The target is Fas apoptotic inhibitory molecule 1.

Target sequence: MKIAAIWDVILSDGVHKIEFEHGTTSGKRVVYVDGKEVIRKEWMFPLVGKETFCVGAAKNKAIIRILSGKGCGFSYTLEIDGKSFRKFVENRSKTTNTWVLHLDDKDFRIVLEKPTMDVWCNGKIVESVGEFVDDGTETHFSVGNHGCYIKAVSSGKKREGIIHTLIVDNREIPELTQ

Starting minibinder sequence: MENLSFDELFELFEMLVEAYVKDPKSPRAKRYKRLMQKAYLRMLLQDPEKARRKMREVEARYFPAQ

The predicted pose of the binder on its target:
Amino acid sequence: MKIAAIWDVILSDGVHKIEFEHGTTSGKRVVYVDGKEVIRKEWMFPLVGKETFCVGAAKNKAIIRILSGKGCGFSYTLEIDGKSFRKFVENRSKTTNTWVLHLDDKDFRIVLEKPTMDVWCNGKIVESVGEFVDDGTETHFSVGNHGCYIKAVSSGKKREGIIHTLIVDNREIPELTQ
Amino acid sequence: MENLSFDELFELFEMLVEAYVKDPKSPRAKRYKRLMQKAYLRMLLQDPEKARRKMREVEARYFPAQ
């Protein structure tokens, strides 16, 4: 296996590894997502081009582009949902919050997607109910038998915006930061 | 919603409240409530005291106590 490019893609359902194999003479193209082969072309007349596939539980659209580089080399880019990989990562850091917690001898990864207010728990969207409070809102859901909510409040400072806090069994869970 | 004034945000918020109260158990009502949450949070960012006052007015008008 000769891997020409690797990307780690953080999505709401988890982290996915994309591996791309490219034959610079044969035009071979192989794409692996989380170790599973999703595209295999043993021979391609054009040595440049694109491969399109889905990644993650939400079936995010991924495009790998093969471009001519200096000295008969190639470069490879990844686009997710119509954005360059860099812009996708930047947008995601601004539009999601992630928490990791340990309950009942199990690990849970909880993601809030702020534009939709969807809450993900271990790769699945969970049912949630919104409530209003004086300084913001609460999004209530369950993890196992534990009551949880995400409190969204105005920070009181325009630059800090809206602060999202996960509360499980009346305890605040610190946000996972990069 | 990023460029809306406070008054525009409140107009949208109240429209969503009206839509929500017509059929609060429908699947569309869940989407309306999520948009109401987003609008209220933006109103709070612009003017927290006015946002709370407007929320009290909405509660009194659409969800009166017995």

All complexes described here are modeled, and the binding outcomes drawn from them are predictions, not measurements.

Trial 1 makes the mutation L44K in the binder's second helix. The variant is predicted to bind far more weakly than the starting design, which remains the reference, the best design so far. Leu44 rests against target Asp135, but with lysine the binder cannot be placed reliably, so there are no new contacts to interpret. A nearby aspartate is evidently not enough to make a positive charge useful here.

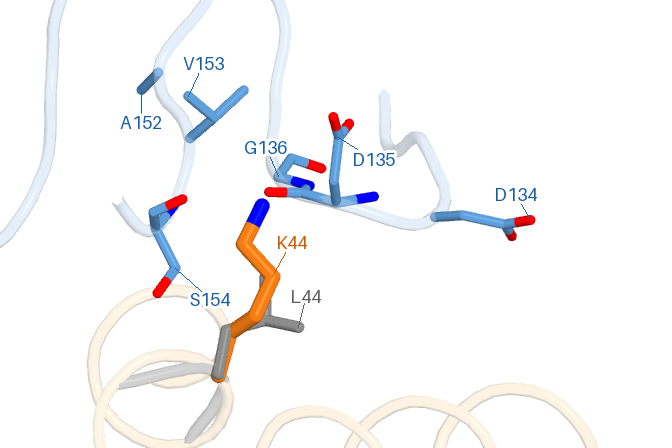
L44K overlaid on the earlier design's pose, with the old side chain in gray, the new one in orange, and target residues including Asp134, Asp135 and Ser154 in blue. Only one of the repeated predictions is pictured each time, with dashes for its possible hydrogen bonds; the text counts only contacts that most of the models share.

Trial 2, F13M in the first helix, leaves predicted binding about the same and is not kept. Phe13 touches target Phe132, whereas methionine finds no lasting partner. Binder Tyr40 gains a hydrogen bond to the backbone of target Val133. The lost aromatic contact may be dispensable because other binder side chains also surround Phe132.

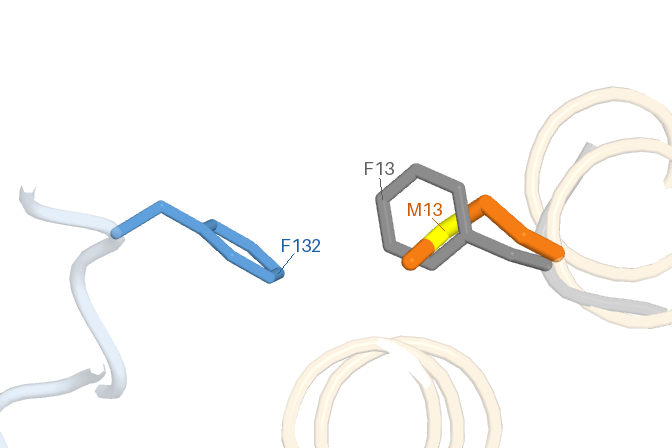
F13M beside target Phe132.

Trial 3 introduces L41W in the second helix. Binding is predicted to be much weaker, and the reference stands. Leu41 fits among target Gly136, Thr137, Ala152 and Ile162. Of these, tryptophan keeps only Ile162, reaching instead to target Lys114, Met117 and His164, with a hydrogen bond to the histidine. Binder Lys33 and Arg34 gain polar contacts, but Lys38 and Tyr40 lose their hydrogen bonds to the target backbone. The indole seems too large for the leucine's site and probably shifts the helix.

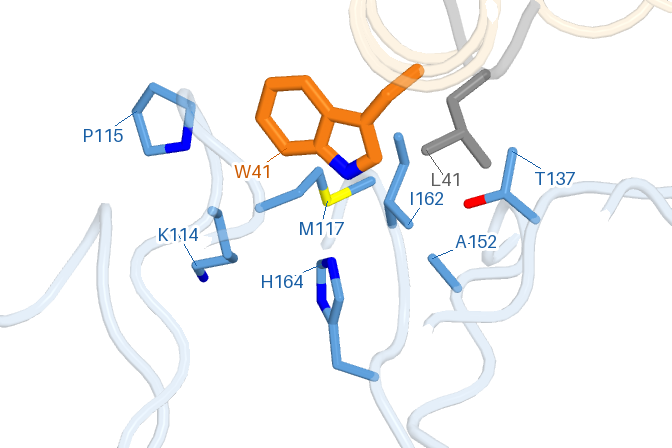
L41W among target Lys114, Met117, Thr137, Ala152, Ile162 and His164.

Trial 4 tests R34Y, also in the second helix. This variant is predicted to bind far more weakly and is dropped. Arg34 forms a salt bridge with target Asp118, hydrogen-bonds to the backbone of Thr116 and lies along Met117. Tyrosine retains only the Met117 contact, suggesting that a neutral ring cannot stand in for arginine's flexible chain and charged tip.

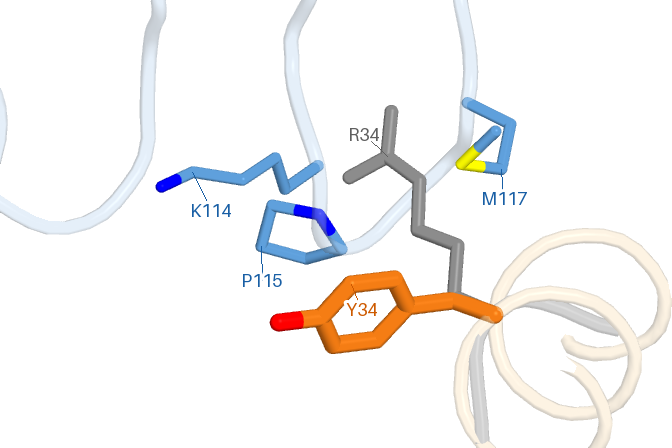
R34Y near target Lys114, Pro115 and Met117, with the old binder overlaid on the new pose.

In trial 5, L41S is predicted to weaken binding, so leucine stays. Serine still touches target Ile162 and makes a backbone hydrogen bond with target Ser154, but gives up Gly136, Thr137 and Ala152. Binder Tyr40 also loses its bond to the backbone of target Asp134. A small polar side chain probably leaves empty the space that leucine fills.

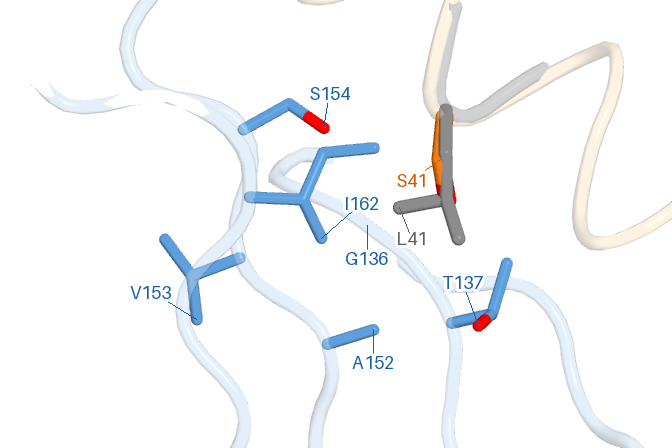
L41S with target Gly136, Thr137, Ala152, Ser154 and Ile162.

Trial 6 brings in L44H, which is predicted to bind much more weakly and is set aside. Histidine keeps leucine's contact with target Asp135 and adds hydrogen bonds to Ser154 and the Asp134 backbone. Meanwhile, binder Tyr40 loses its own bond to that backbone, binder Gln37 loses its bond to target Thr137, and binder Lys33 comes away from target Phe132. The new bonds appear to come at the expense of established contacts along the helix.

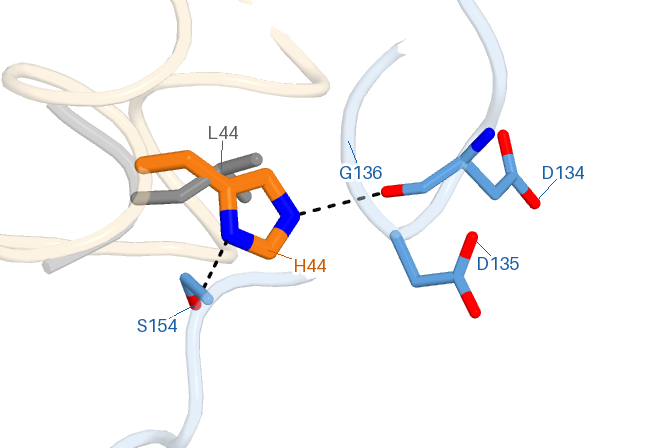
L44H next to target Asp134, Asp135 and Ser154.

Trial 7 is R34N. The prediction is weaker binding, and the reference is unchanged. Asparagine preserves the hydrogen bond to target Thr116 and the contact with Met117, but cannot form the salt bridge with Asp118. The bridge between binder Lys30 and target Glu127 also disappears. Both replacements of Arg34 thus point to the value of its charge, and the retained hydrogen bond may explain why asparagine costs less than tyrosine.

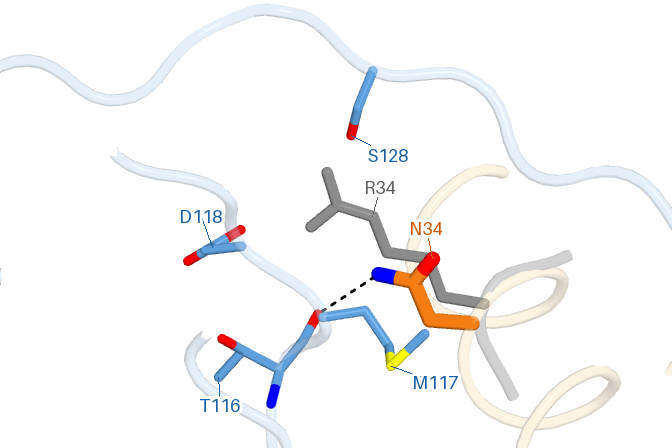
R34N alongside target Thr116, Met117 and Asp118.

Trial 8 places K38V in the second helix. The variant is predicted to bind more tightly and becomes the reference. Lys38 donates a hydrogen bond to the backbone of target Pro115, while valine sits against Thr116 and Met117. Binder Arg34 loses its bond to target Thr116 but keeps its salt bridge. A compact nonpolar group beside the methionine is plausibly worth more than these hydrogen bonds, for which water competes.

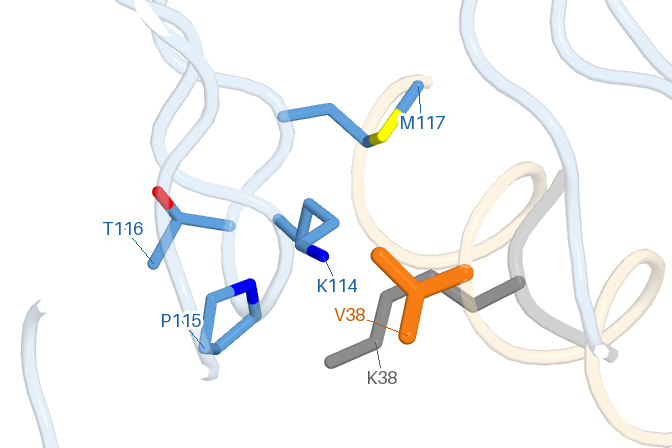
K38V facing target Pro115, Thr116 and Met117.

Trial 9 adds R52W, in the third helix, to the K38V reference. Predicted binding hardly changes, so arginine is retained. Arg52 touches target Asp134 and hydrogen-bonds to its backbone; tryptophan lies across Val133 and Asp134 without that bond. Binder Tyr40 switches its backbone partner from target Asp134 to Val133, and binder Lys33 loses hold of target Gly130 and Phe132. The ring's broader surface may roughly offset these losses.

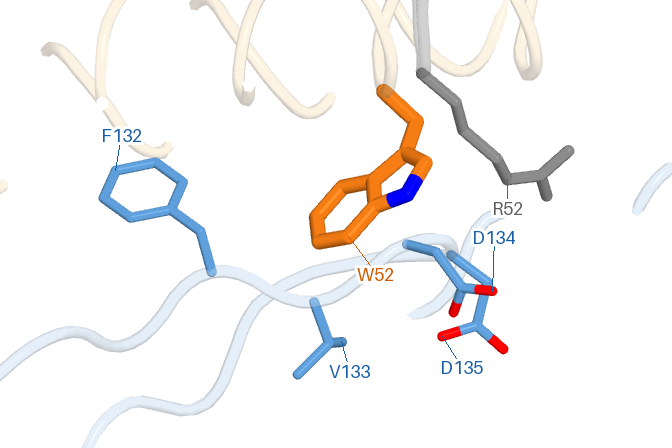
R52W near target Phe132, Val133 and Asp134.

Trial 10 makes K33H in the second helix. Tighter binding is predicted, and the reference now carries both K38V and K33H. Lys33 hydrogen-bonds to the backbone of target Gly130 and touches Phe132. Histidine rests against both residues without the bond, and binder Gln37 loses its hydrogen bond to target Thr137. The flat imidazole may fit better over the surface that glycine leaves open, and it has less flexibility to lose on binding than lysine.

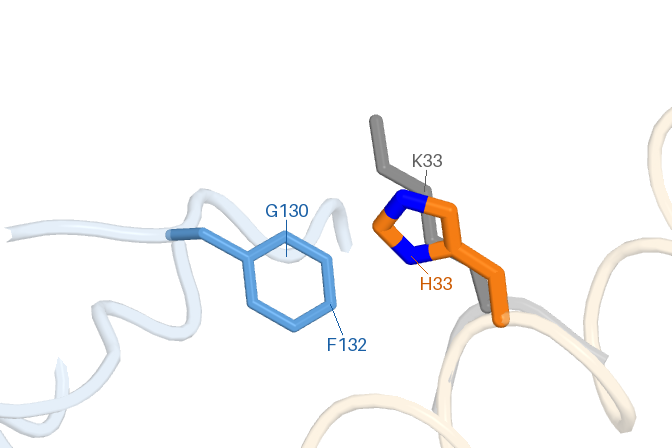
K33H beside target Gly130 and Phe132.

With Q37M in the second helix, trial 11 is predicted to bind about as tightly as the reference, and the mutation is not carried forward. In the reference, Gln37 contacts target Met117, Phe132 and Thr137 and hydrogen-bonds to Thr139. Methionine keeps that packing and trades the bond for contact with Gly130, while binder Leu45 reaches target Lys158. A nonpolar chain of similar length seems able to compensate for the missing amide.

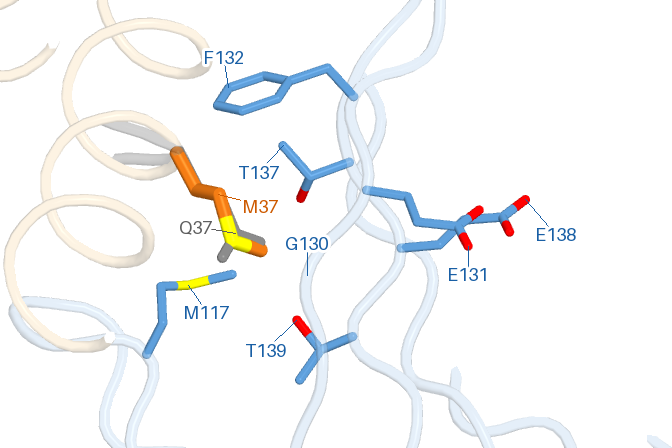
Q37M among target Met117, Gly130, Phe132, Thr137 and Thr139.

Trial 12, K30N near the start of the second helix, has no clear effect on predicted binding, and lysine stays. The salt bridge from Lys30 to target Glu127 is lost, and asparagine makes no persistent contact in its place. That ion pair apparently contributes little, as is common for charges that remain well hydrated.

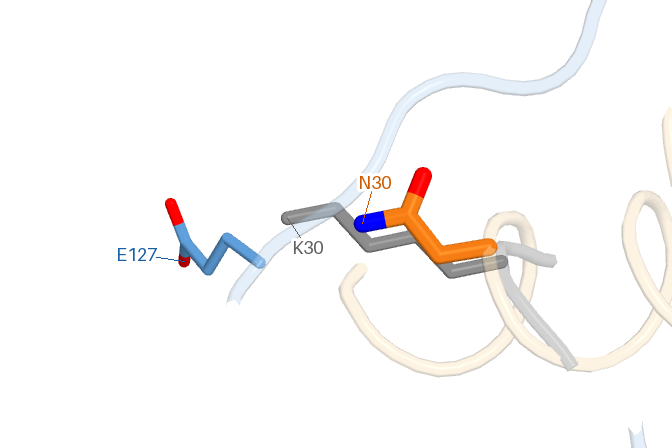
K30N with target Glu127.

Trial 13 tests Q37N. The variant is predicted to bind more weakly and is discarded. One methylene shorter than glutamine, asparagine still touches target Phe132 and Thr137 but loses Met117 and the hydrogen bond to Thr139. Binder His33 also parts from target Phe132. Since methionine is tolerated here, reach appears to matter more than the amide itself.

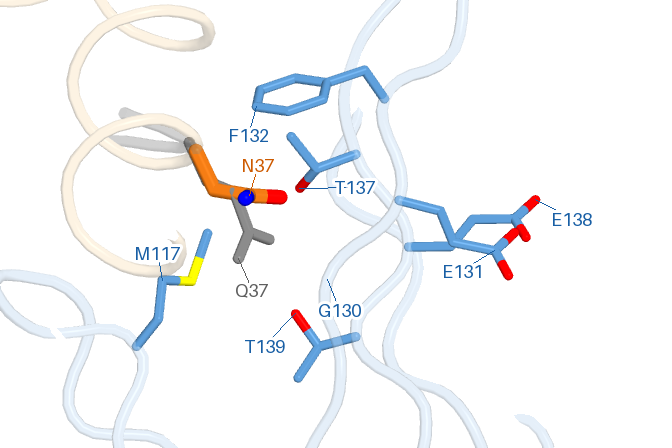
Q37N with target Met117, Phe132, Thr137 and Thr139.

In trial 14, K30R gives essentially the same predicted binding, leaving the reference in place. Arginine reproduces lysine's salt bridge with target Glu127. Neither removing this bridge nor changing the group that forms it makes much difference, which suggests that binder position 30 is peripheral.

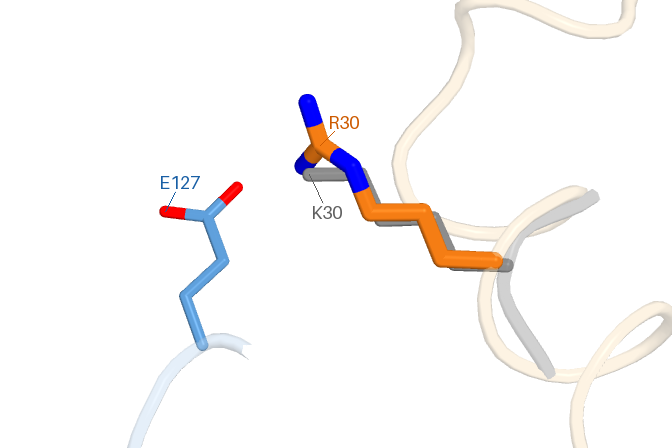
K30R with target Glu127.

Trial 15 introduces L44R. Predicted binding is far weaker, and the mutation is rejected. Where leucine touches only target Asp135, arginine also contacts Ser154 and hydrogen-bonds to the backbones of Asp134, Asp135 and Ser154. However, binder Tyr40 loses its bond to target Asp134, as it does with L44H, and binder Arg52 no longer lies against that residue. A polar group here may disturb how its neighbors hold this stretch of the target, although the contacts do not fully explain so large a loss.

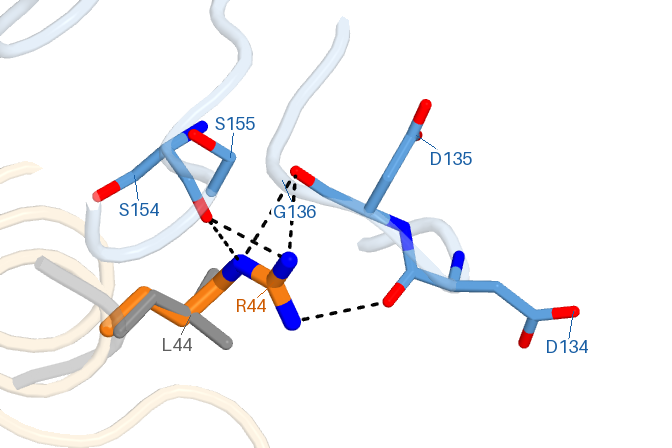
L44R near target Asp134, Asp135, Ser154 and Ser155.

Trial 16, L41F, is predicted to bind much more weakly and is not adopted. In the reference, Leu41 nestles among target Met117, Gly136, Thr137, Ala152 and Ile162. The phenylalanine variant yields no trustworthy arrangement of the complex, so its contacts are unknown. Taken with tryptophan and serine, it suggests that this site needs a particular size and shape as well as hydrophobicity.

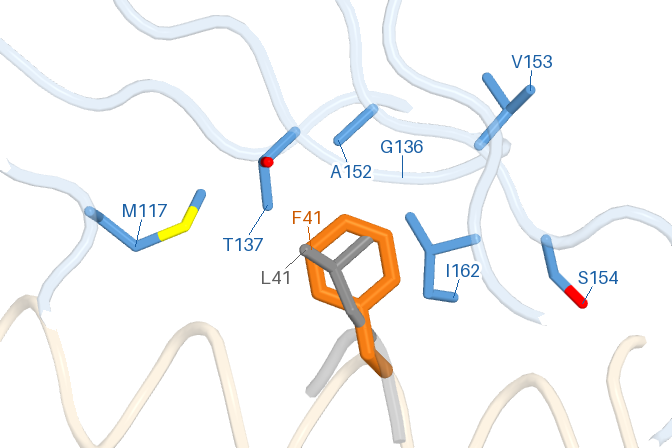
L41F among target Met117, Gly136, Thr137, Ala152 and Ile162.

Trial 17 makes Q37T. Weaker binding is predicted, so glutamine remains. Threonine keeps contact with target Phe132 and Thr137 but reaches neither Met117 nor Thr139, and binder His33 again loses target Phe132. Binder Leu44 gains a contact with target Gly136. The losses match those of asparagine, supporting the inference that short side chains cannot span this site.

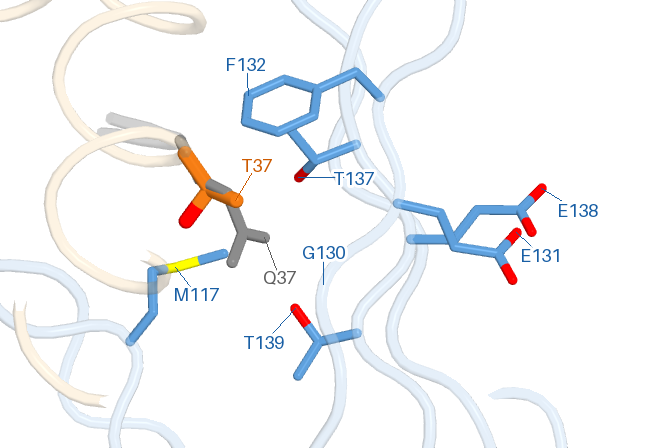
Q37T beside target Met117, Phe132, Thr137 and Thr139.

The best design overall carries K33H and K38V and is predicted to bind far more tightly than the starting design.

Final sequence: MENLSFDELFELFEMLVEAYVKDPKSPRAKRYHRLMQVAYLRMLLQDPEKARRKMREVEARYFPAQ

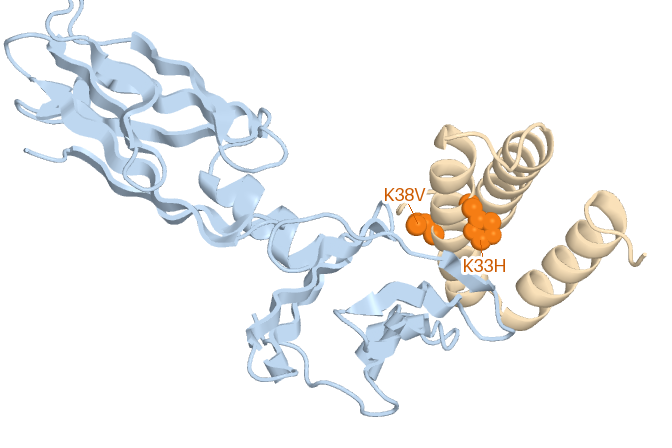
The whole final complex, with the target in pale blue, the binder in pale orange and the K33H and K38V side chains as orange spheres.

The predictions favor a binder whose second helix carries the interface with closely fitting side chains. Binder positions 41 and 44 both do best with leucine. At 41, facing target Thr137, Ala152 and Ile162, aromatic rings are heavily penalized and serine seems too small. At 44, lysine, histidine and arginine are all best avoided, despite the neighboring target aspartates. Binder position 34 prefers arginine, paired with target Asp118, and position 37 needs the length of glutamine or methionine to span target Met117, Phe132 and Thr137. Histidine at binder position 33, against target Gly130 and Phe132, and valine at 38, against target Met117, are each favored over lysine.

Binder positions 13, 30 and 52 tolerate the replacements tried, without predicted gain. Binder Met36, Tyr40 and Met55 help enclose target Phe132, but their own requirements are untested. Across this surface, the predictions favor snug packing around target Met117 and Phe132 with the Asp118 salt bridge intact, and disfavor extra hydrogen bonds gained by giving up a well-fitted leucine.